The target is the pyridoxamine 5'-phosphate oxidase N-terminal domain-containing protein from Kurthia, possibly one domain of it.

Target sequence: MTVEEHIRLVLDRASIGTLYIVQDDKPTGRYMTFKSDGATLYTVTDKDSAKLMAIEKNPNVHIILGYQPGTEYNYLEFEGKVTDVMDDQLRIKMRNFFRSVFQKEAAEVTLLKIEPSVIYLHTQDGSPAQKFVLPIQ

Starting binder, an 81-residue minibinder: SKAVKEFEKVAAAVAASPNITEKSLQALAMAGFKAYAAERKKSLGKAKKFKKRVFKMAKKLSPKHEARLLQLFLARVNYQD

Computed backbone of the complex, before any changes:
Amino acid sequence: MTVEEHIRLVLDRASIGTLYIVQDDKPTGRYMTFKSDGATLYTVTDKDSAKLMAIEKNPNVHIILGYQPGTEYNYLEFEGKVTDVMDDQLRIKMRNFFRSVFQKEAAEVTLLKIEPSVIYLHTQDGSPAQKFVLPIQ
Amino acid sequence: SKAVKEFEKVAAAVAASPNITEKSLQALAMAGFKAYAAERKKSLGKAKKFKKRVFKMAKKLSPKHEARLLQLFLARVNYQD
């Protein structure tokens, strides 16, 4: 099984990760819910979130996706950028997924589109992470 | 509130279970999120108090289940900030 095939398996399973952004010239991180479409990641945030201001100034992000305590599951590390911010338009699949997560509680959310430049596959056996460079690979 | 009472009910059932599953942790995190959202509509202070109740409840679980429950719960509430 190739590195890319392993990455796809994690993307199919995992929706919880940590989003790291730059706020006031400092790295900040928090757990977020993601949905993948290929290697592209989507997440949502409140329309008035401080994260939006920070992302606008510096769209570079880092993500650890799919780490699950007490398991030996592979997990991913993403190096990428927020490439689009969509206020009132969600694709049907993304709308349905995030509605299932947030239900009616998140009335005014913004969708963040995140494109990776590099993905690292982490195995929990002590092996070095395996690098996969996008998109021209 | 009704959502907080439902959270306490689900939490008691999960804590008493001999076989805590990923599905049961996800259900508990969802109940926690619904209760958090209900308290937040009242005030940020009430939401913060309820969040502490979730952390306190999570400590009753094994370390791995505590960690997973908090991942699931925080991943739902952090979209706000």

The binding outcomes below are judged from interface scores on predicted structures, so they and the contacts are computed, not measured.

## Trial 1: Q71F

Q71F replaces a polar side chain on the binder's helix 4 with an aromatic one. It is predicted to be very harmful, and the starting design remains the best design so far. Gln71 lies against the target's Tyr31 and Pro69, and its side chain hydrogen-bonds to the backbone of the target's Tyr67. Phe71 has no reliably placed contacts. Phenylalanine cannot make that hydrogen bond, which probably contributes to the loss.

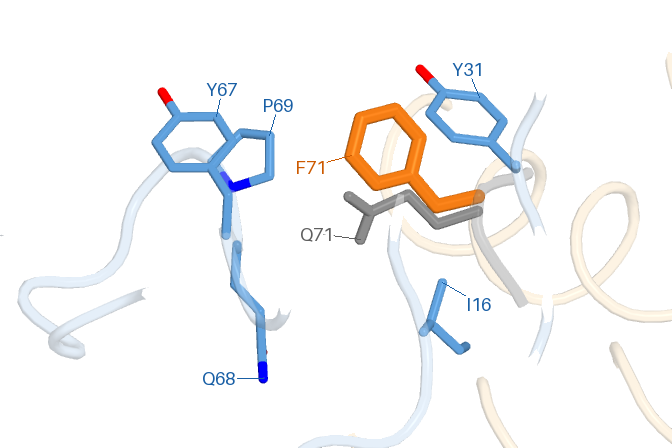
Q71F with the target's Tyr31, Tyr67 and Pro69; the old side chain is gray, the new one orange and the target's residues blue. The close-ups each come from a single predicted structure, whose polar contacts are dashed; the text goes by what most predictions agree on, which may be fewer bonds.

## Trial 2: M30T/K34N/A37R

These three mutations all sit on helix 2. Together they make a poorer predicted binder, and the starting design stays in place. Met30 rests against the target's Gln103, a contact Thr30 does not hold. Position 34 only grazes Gln103 before and after. Arg37 trades Ala37's contact with the target's Glu105 for hydrogen bonds to Gln103 and to the backbone of Phe102 and Gln103. Nearby, the binder's Phe33 loses Glu105, and Tyr79 swaps contacts at Glu105 and Ala106 for Lys104. The new bonds may not repay these losses, but the trial cannot say which mutation matters most.

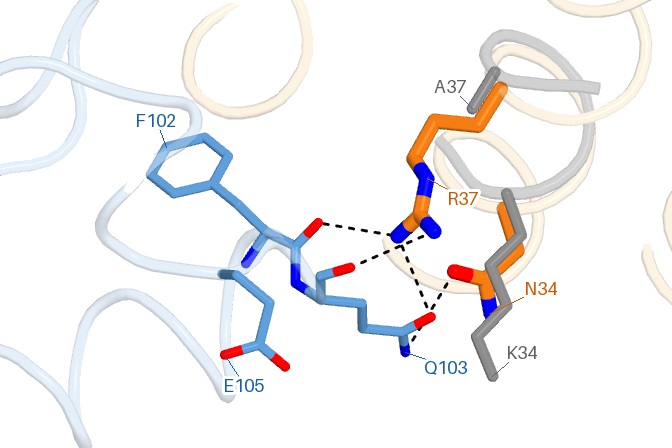
A37R and K34N beside the target's Phe102, Gln103 and Glu105.

## Trial 3: K34E/L74W/R76L

One mutation on helix 2 is joined by two on helix 4. The combination ranks worse in the predictions and is not carried forward. Before the change, Leu74 lies against the target's Tyr31, while Lys34 and Arg76 make only marginal contacts, Lys34 with Gln103 and Arg76 with Thr33, Val101 and Phe102. None of the three new side chains is placed with confidence, so the contacts offer no explanation, and the blame cannot be divided.

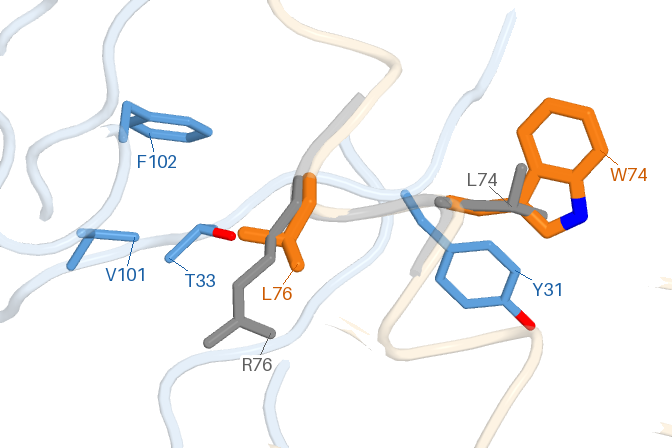
R76L and L74W near the target's Tyr31, Thr33, Val101 and Phe102.

## Trial 4: R76K

R76K exchanges one positively charged side chain for another on helix 4. Predicted binding is stronger, and Lys76 is carried forward. Arg76 makes only glancing contact with the target's Thr33, Val101 and Phe102, whereas the side chain of Lys76 hydrogen-bonds to the backbone of Val101. That defined polar contact is a likely reason for the gain. Close by, the binder's Gln71 shifts from the target's Pro69 to Ile16.

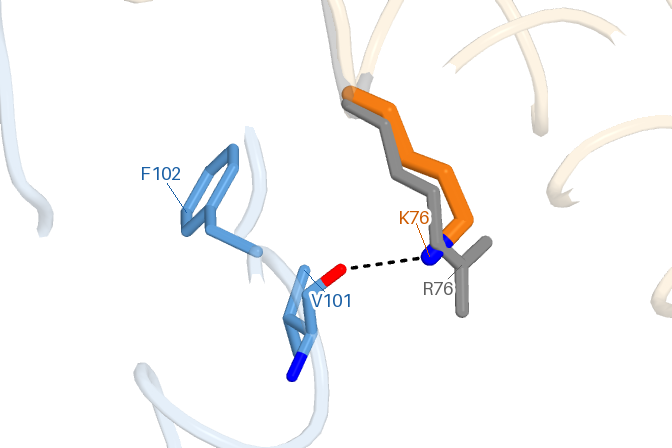
R76K with the target's Val101 and Phe102.

## Trial 5: R68L

R68L removes a positive charge from helix 4 and leaves a nonpolar side chain. The mutant is a far poorer predicted binder, so the best design so far keeps Arg68. Yet the listed contact does not change: both the binder's Arg68 and its replacement, Leu68, lie against the target's Gln68. The contacts therefore do not explain the size of the drop.

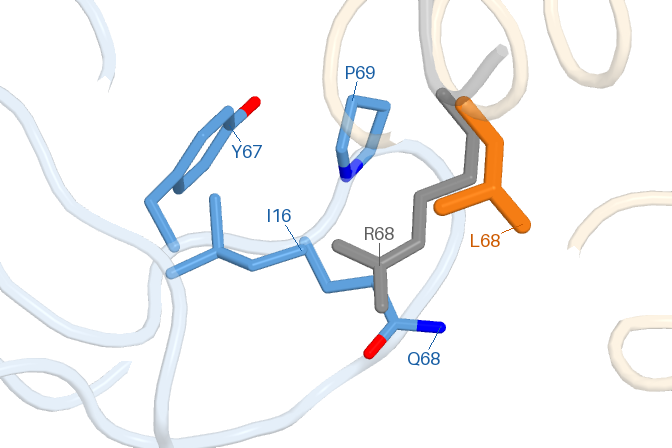
R68L around the target's Gln68 and neighboring loop residues.

## Trial 6: Q80F

Q80F puts a large aromatic side chain in place of a polar one near the end of helix 4. It is predicted to be very helpful, and Phe80 joins the best design so far. Its own contacts stay slight: Gln80 grazes the target's Asp46, Ser49 and Lys51, and Phe80 grazes Asp46, Ser49 and Glu105. Elsewhere, the binder's Lys34 now rests against Glu105, Gln71 regains Pro69, and Tyr79's side-chain hydrogen bond moves from the backbone of Glu105 to that of Glu108. A nonpolar side chain may suit this edge better, though such modest changes hardly account for so large a gain.

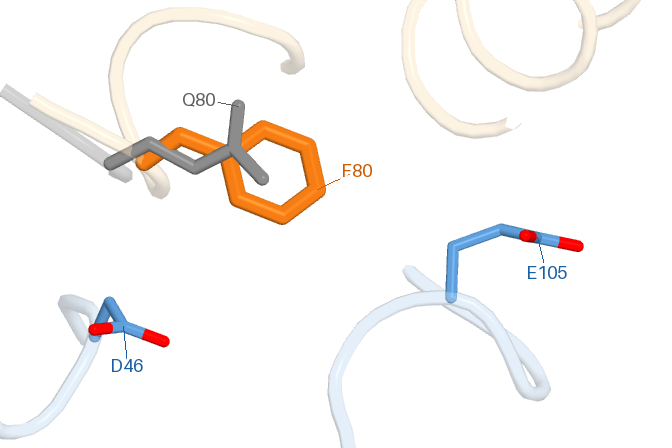
Q80F beside the target's Asp46 and Glu105.

## Trial 7: A75V/K76L/F80Q

Three neighboring positions on helix 4 change, with F80Q restoring the earlier glutamine. Predicted binding is much weaker, and the set is dropped. Ala75 lies against the target's Ile16, Tyr31 and Met32, and its backbone hydrogen-bonds to Thr33. Lys76 holds the backbone of Val101, while Phe80 makes only light contacts. No replacement has a confident placement, so the structure cannot show how the damage arises or how the three share it.

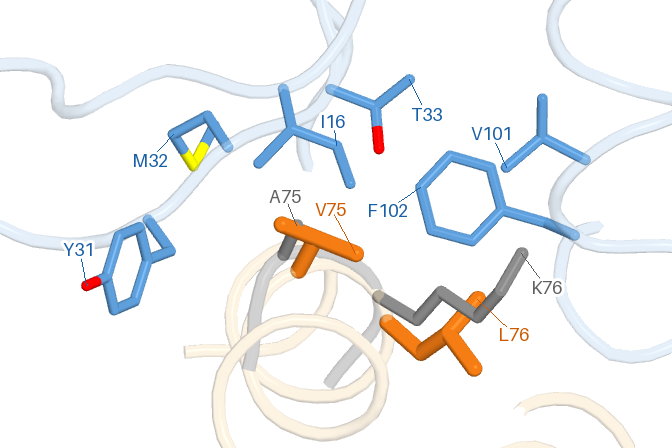
A75V and K76L with the target's Ile16, Tyr31, Met32, Thr33, Val101 and Phe102.

## Trial 8: F55K/A67G/Y79V

One mutation falls on helix 3 and two on helix 4. Together they are predicted to be helpful, and all three are carried forward. Position 55 has no steady target contact before or after. Gly67 keeps only a trace of Ala67's contact with the target's Pro69. Val79 retains Val44, Thr45, Phe102 and Ala106 and the backbone hydrogen bonds to Thr45 and Asp46, but gives up Tyr79's side-chain bond to the backbone of Glu108 and its packing against Asp46 and Val109. Phe80 gains Ala106. The contacts, mostly reduced, do not explain the improvement, and no single mutation can be credited.

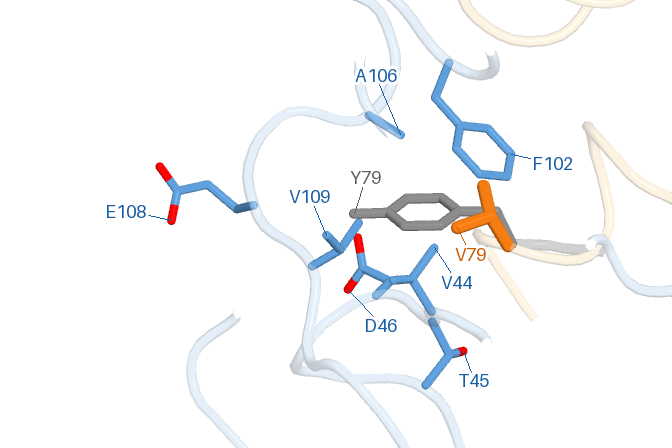
Y79V among the target's Val44, Thr45, Asp46, Phe102, Ala106, Glu108 and Val109.

## Trial 9: L44K

L44K swaps a nonpolar side chain for a charged one on helix 3. It is predicted to be harmless, with no real change in rank, so the best design so far stands. Neither Leu44 nor Lys44 makes a steady contact with the target. The neutral result fits a position away from the interface.

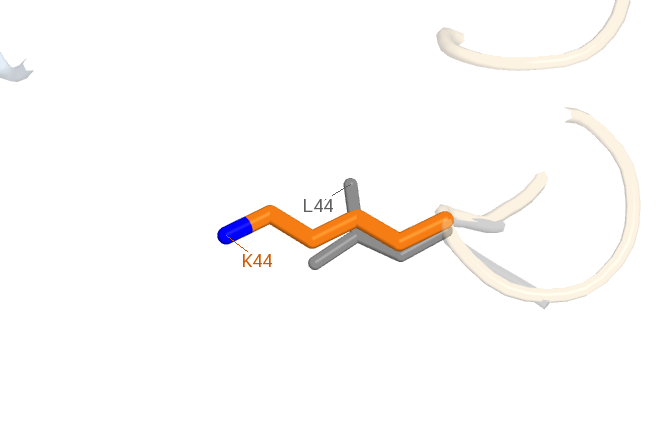
L44K on helix 3, with no target residue close enough to be drawn.

## Trial 10: A75V

A75V is now tried alone, adding a modest amount of bulk to helix 4. It is predicted to be very harmful, and Ala75 stays. Val75 still lies against the target's Ile16, Tyr31 and Met32, but the backbone hydrogen bond to Thr33 disappears. Contacts along the same helix also go: Lys64 with Gly70, Arg68 with Gln68, and Gln71 with Pro69. Gln71 reaches Ile16 instead, and Lys76 meets Phe102. The likeliest reading is that the extra bulk fits poorly at this close contact.

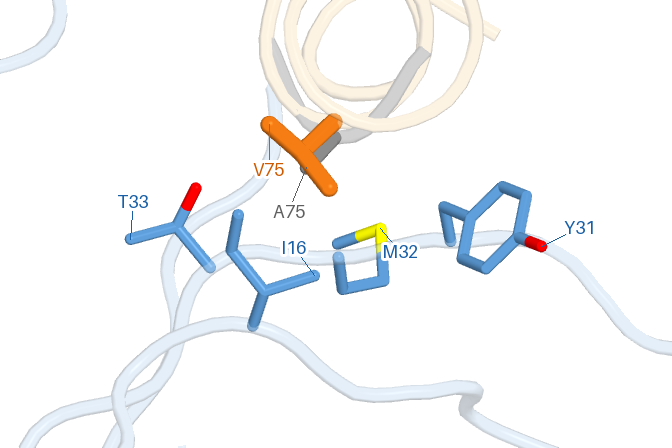
A75V against the target's Ile16, Tyr31, Met32 and Thr33.

## Trial 11: M30L/K76M/V79L

One helix 2 mutation and two on helix 4 exchange side chains for others of nonpolar character. The result ranks worse in the predictions and is set aside. Leu30 has only a light hold on the target's Val101 and Gln103, where Met30 rests firmly on Gln103. Met76 meets Phe102 but loses Lys76's hydrogen bond to the backbone of Val101. Leu79 keeps its backbone bonds and trades Ala106 for Glu105 and Val109. The binder's Lys34 also loses Glu105, and its Lys41 sits near the target's Lys104, like charge facing like. Losing the polar contact at 76 may matter, but the trial does not isolate it.

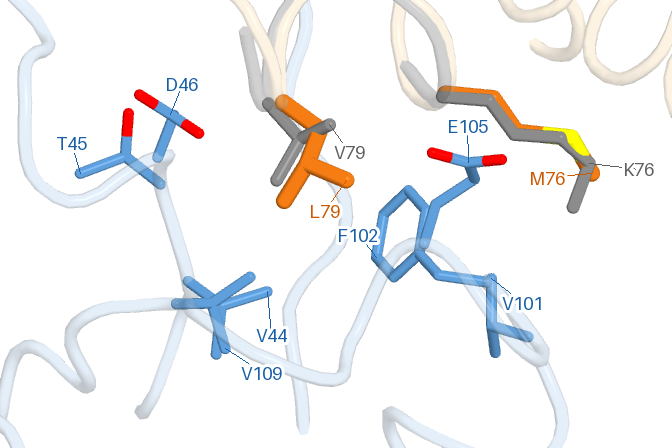
V79L and K76M with the target's Val44, Thr45, Val101, Phe102, Glu105 and Val109.

## Trial 12: M30R

M30R places a long, positively charged side chain on helix 2. Predicted binding is about the same, so Met30 remains. Met30's contact with the target's Gln103 gives way to a hydrogen bond from the binder's Arg30 to the backbone of Val101. Meanwhile Lys76 loses its own bond to that backbone, though it still touches Val101, and Lys34 loses its hydrogen bond to Gln103. Gains and losses plausibly cancel.

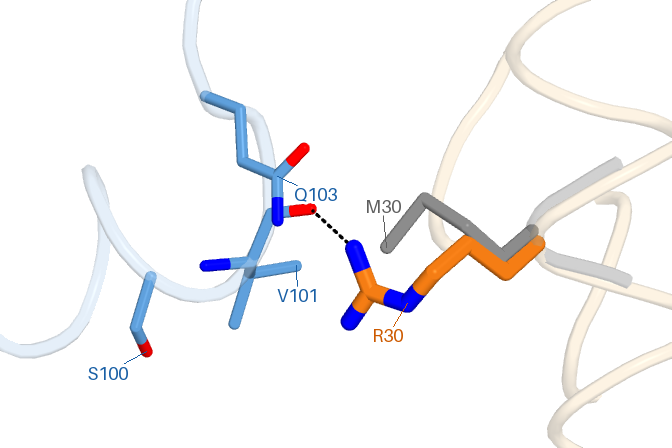
M30R near the target's Ser100, Val101 and Gln103.

## Trial 13: F80L

F80L keeps position 80 nonpolar but removes the aromatic ring. The change is predicted to be harmless, and with no clear gain Phe80 is retained. Both side chains rest against the target's Ala106. Lys76 gains Phe102, while backbone hydrogen bonds from Val79 to Thr45 and from Asp81 to Lys51 are lost. The shared nonpolar character may be what counts here, more than the ring.

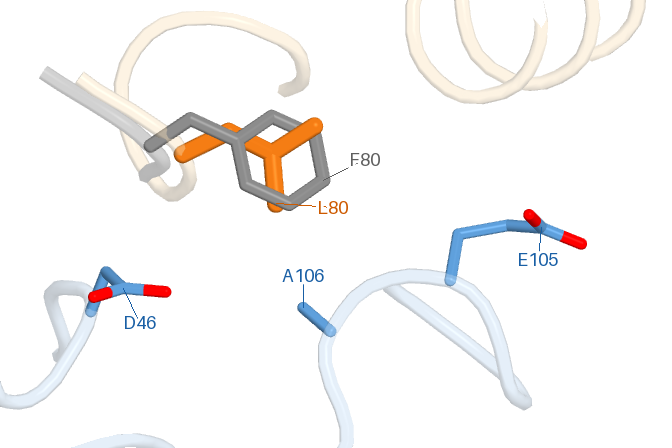
F80L beside the target's Asp46, Glu105 and Ala106.

## Trial 14: Q71N

Q71N keeps the same polar amide group on a side chain one carbon shorter. It makes a poorer predicted binder, and Gln71 stays. Asn71 still lies against the target's Tyr31, but it loses Pro69 and the hydrogen bond to the backbone of Tyr67. The binder's Lys64 also loses Gly70. Asparagine is probably too short to keep the full set of contacts.

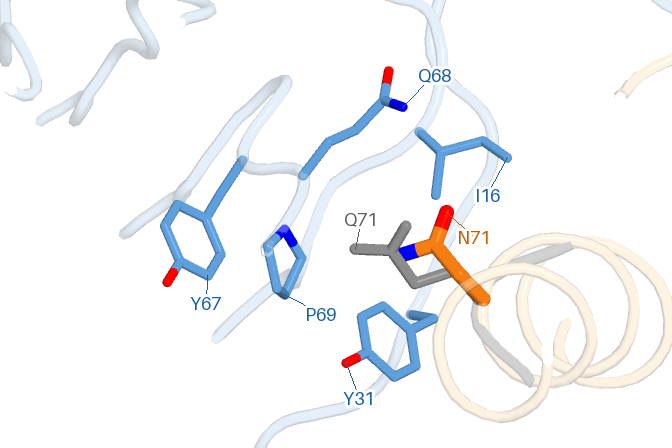
Q71N with the target's Tyr31, Tyr67 and Pro69.

## Trial 15: A75F

A75F puts a large aromatic side chain where alanine meets the target. Predicted binding is far weaker, and the best design so far is unchanged. Ala75's contacts with Ile16, Tyr31 and Met32, and its backbone bond to Thr33, have no confident counterpart in the mutant. Size is again the probable problem.

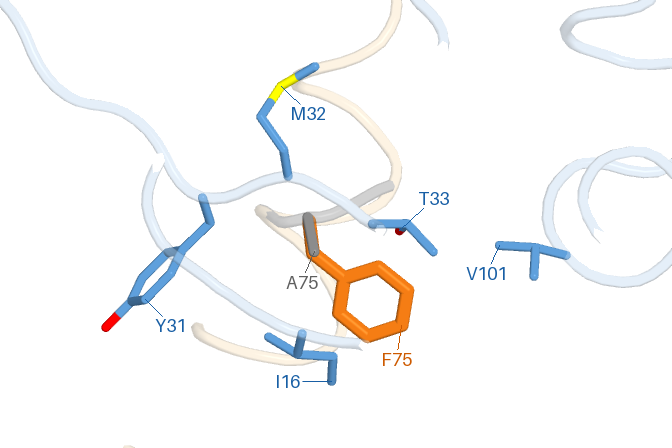
A75F near the target's Ile16, Tyr31, Met32, Thr33 and Val101.

## Trial 16: E22Y/K34Y/K76F

Three charged side chains, two on helix 2 and one on helix 4, become aromatic. The set ranks far worse in the predictions and is rejected. Position 22 touches the target only lightly either way. Tyr34 keeps a hydrogen bond to Gln103 and adds one to the backbone of Val101, but leaves Glu105. Phe76 lies against Val101 and Phe102 without Lys76's hydrogen bond. The binder's Lys64 and Arg68 also lose Gly70 and Gln68. Losing positive charge near Glu105 may hurt, though the mutations cannot be separated.

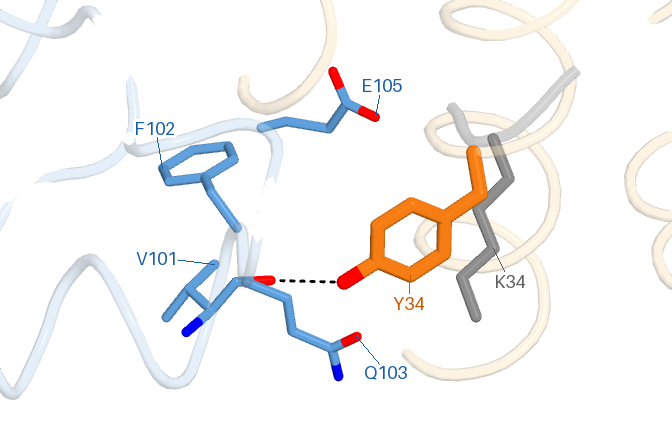
K34Y with the target's Val101, Phe102, Gln103 and Glu105.

## Trial 17: K34R

K34R swaps one positively charged side chain for another on helix 2. Its predicted rank is essentially level, so Lys34 is kept. Arg34 makes the same contacts as Lys34, a hydrogen bond to the target's Gln103 and packing against Glu105. Similar charge and reach probably explain the tie.

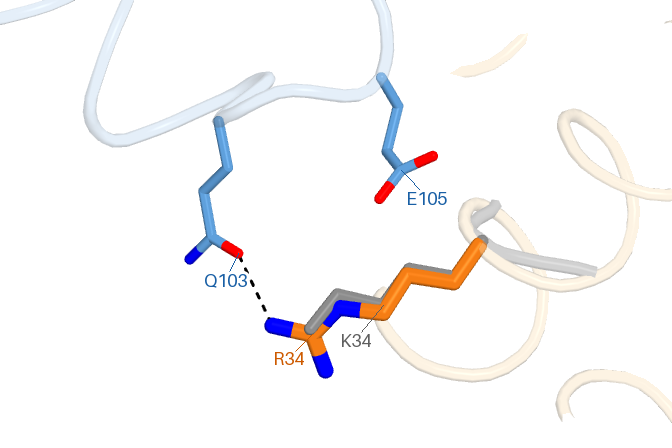
K34R beside the target's Gln103 and Glu105.

## The best design overall

The best design is the one reached in trial 8, which carries R76K, Q80F, F55K, A67G and Y79V. It is a far better predicted binder than the start.

Best design: SKAVKEFEKVAAAVAASPNITEKSLQALAMAGFKAYAAERKKSLGKAKKFKKRVKKMAKKLSPKHEGRLLQLFLAKVNVFD

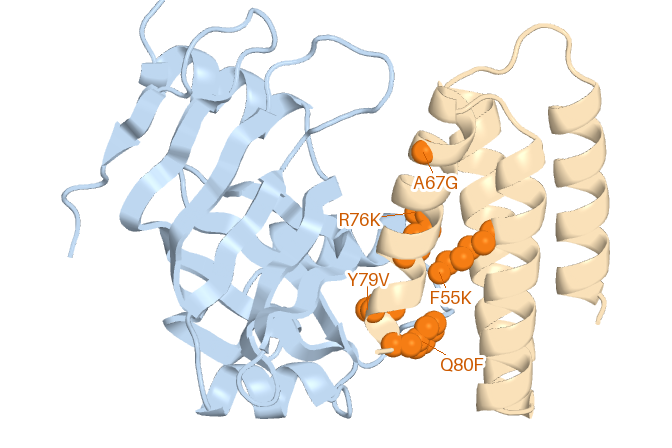
The whole complex, with the target pale blue, the binder pale orange and the side chains that differ from the start shown as orange spheres.

## What this target wants from a binder

The predictions favor a helix 4 that lies close to the target. Position 75 should stay small: alanine sits against Ile16, Tyr31 and Met32, and both valine and phenylalanine are much worse alone. Position 71 wants glutamine, with the length and polarity to reach Tyr67's backbone while touching Tyr31 and Pro69. Arginine is worth keeping at 68, although the contacts do not show why leucine fails.

At 76, lysine beats arginine. Leucine, methionine and phenylalanine appear there only in losing combinations, so the case against them is suggestive. Position 80 favors a nonpolar side chain, phenylalanine or leucine, over glutamine. Valine at 79 belongs to a winning combination, but its own effect is unproven.

On helix 2, position 34 accepts lysine or arginine beside Glu105; asparagine, glutamate and tyrosine occur only in losing sets. Position 30 tolerates methionine or arginine. Phe33, Leu72 and Asn78 also contact the target but are never varied, so keeping them is the cautious choice. Away from the interface, position 44 accepts a charge.

Above all, avoid adding bulk at 75 or giving up the polar reach of 71, and test combined mutations singly before trusting any one of them.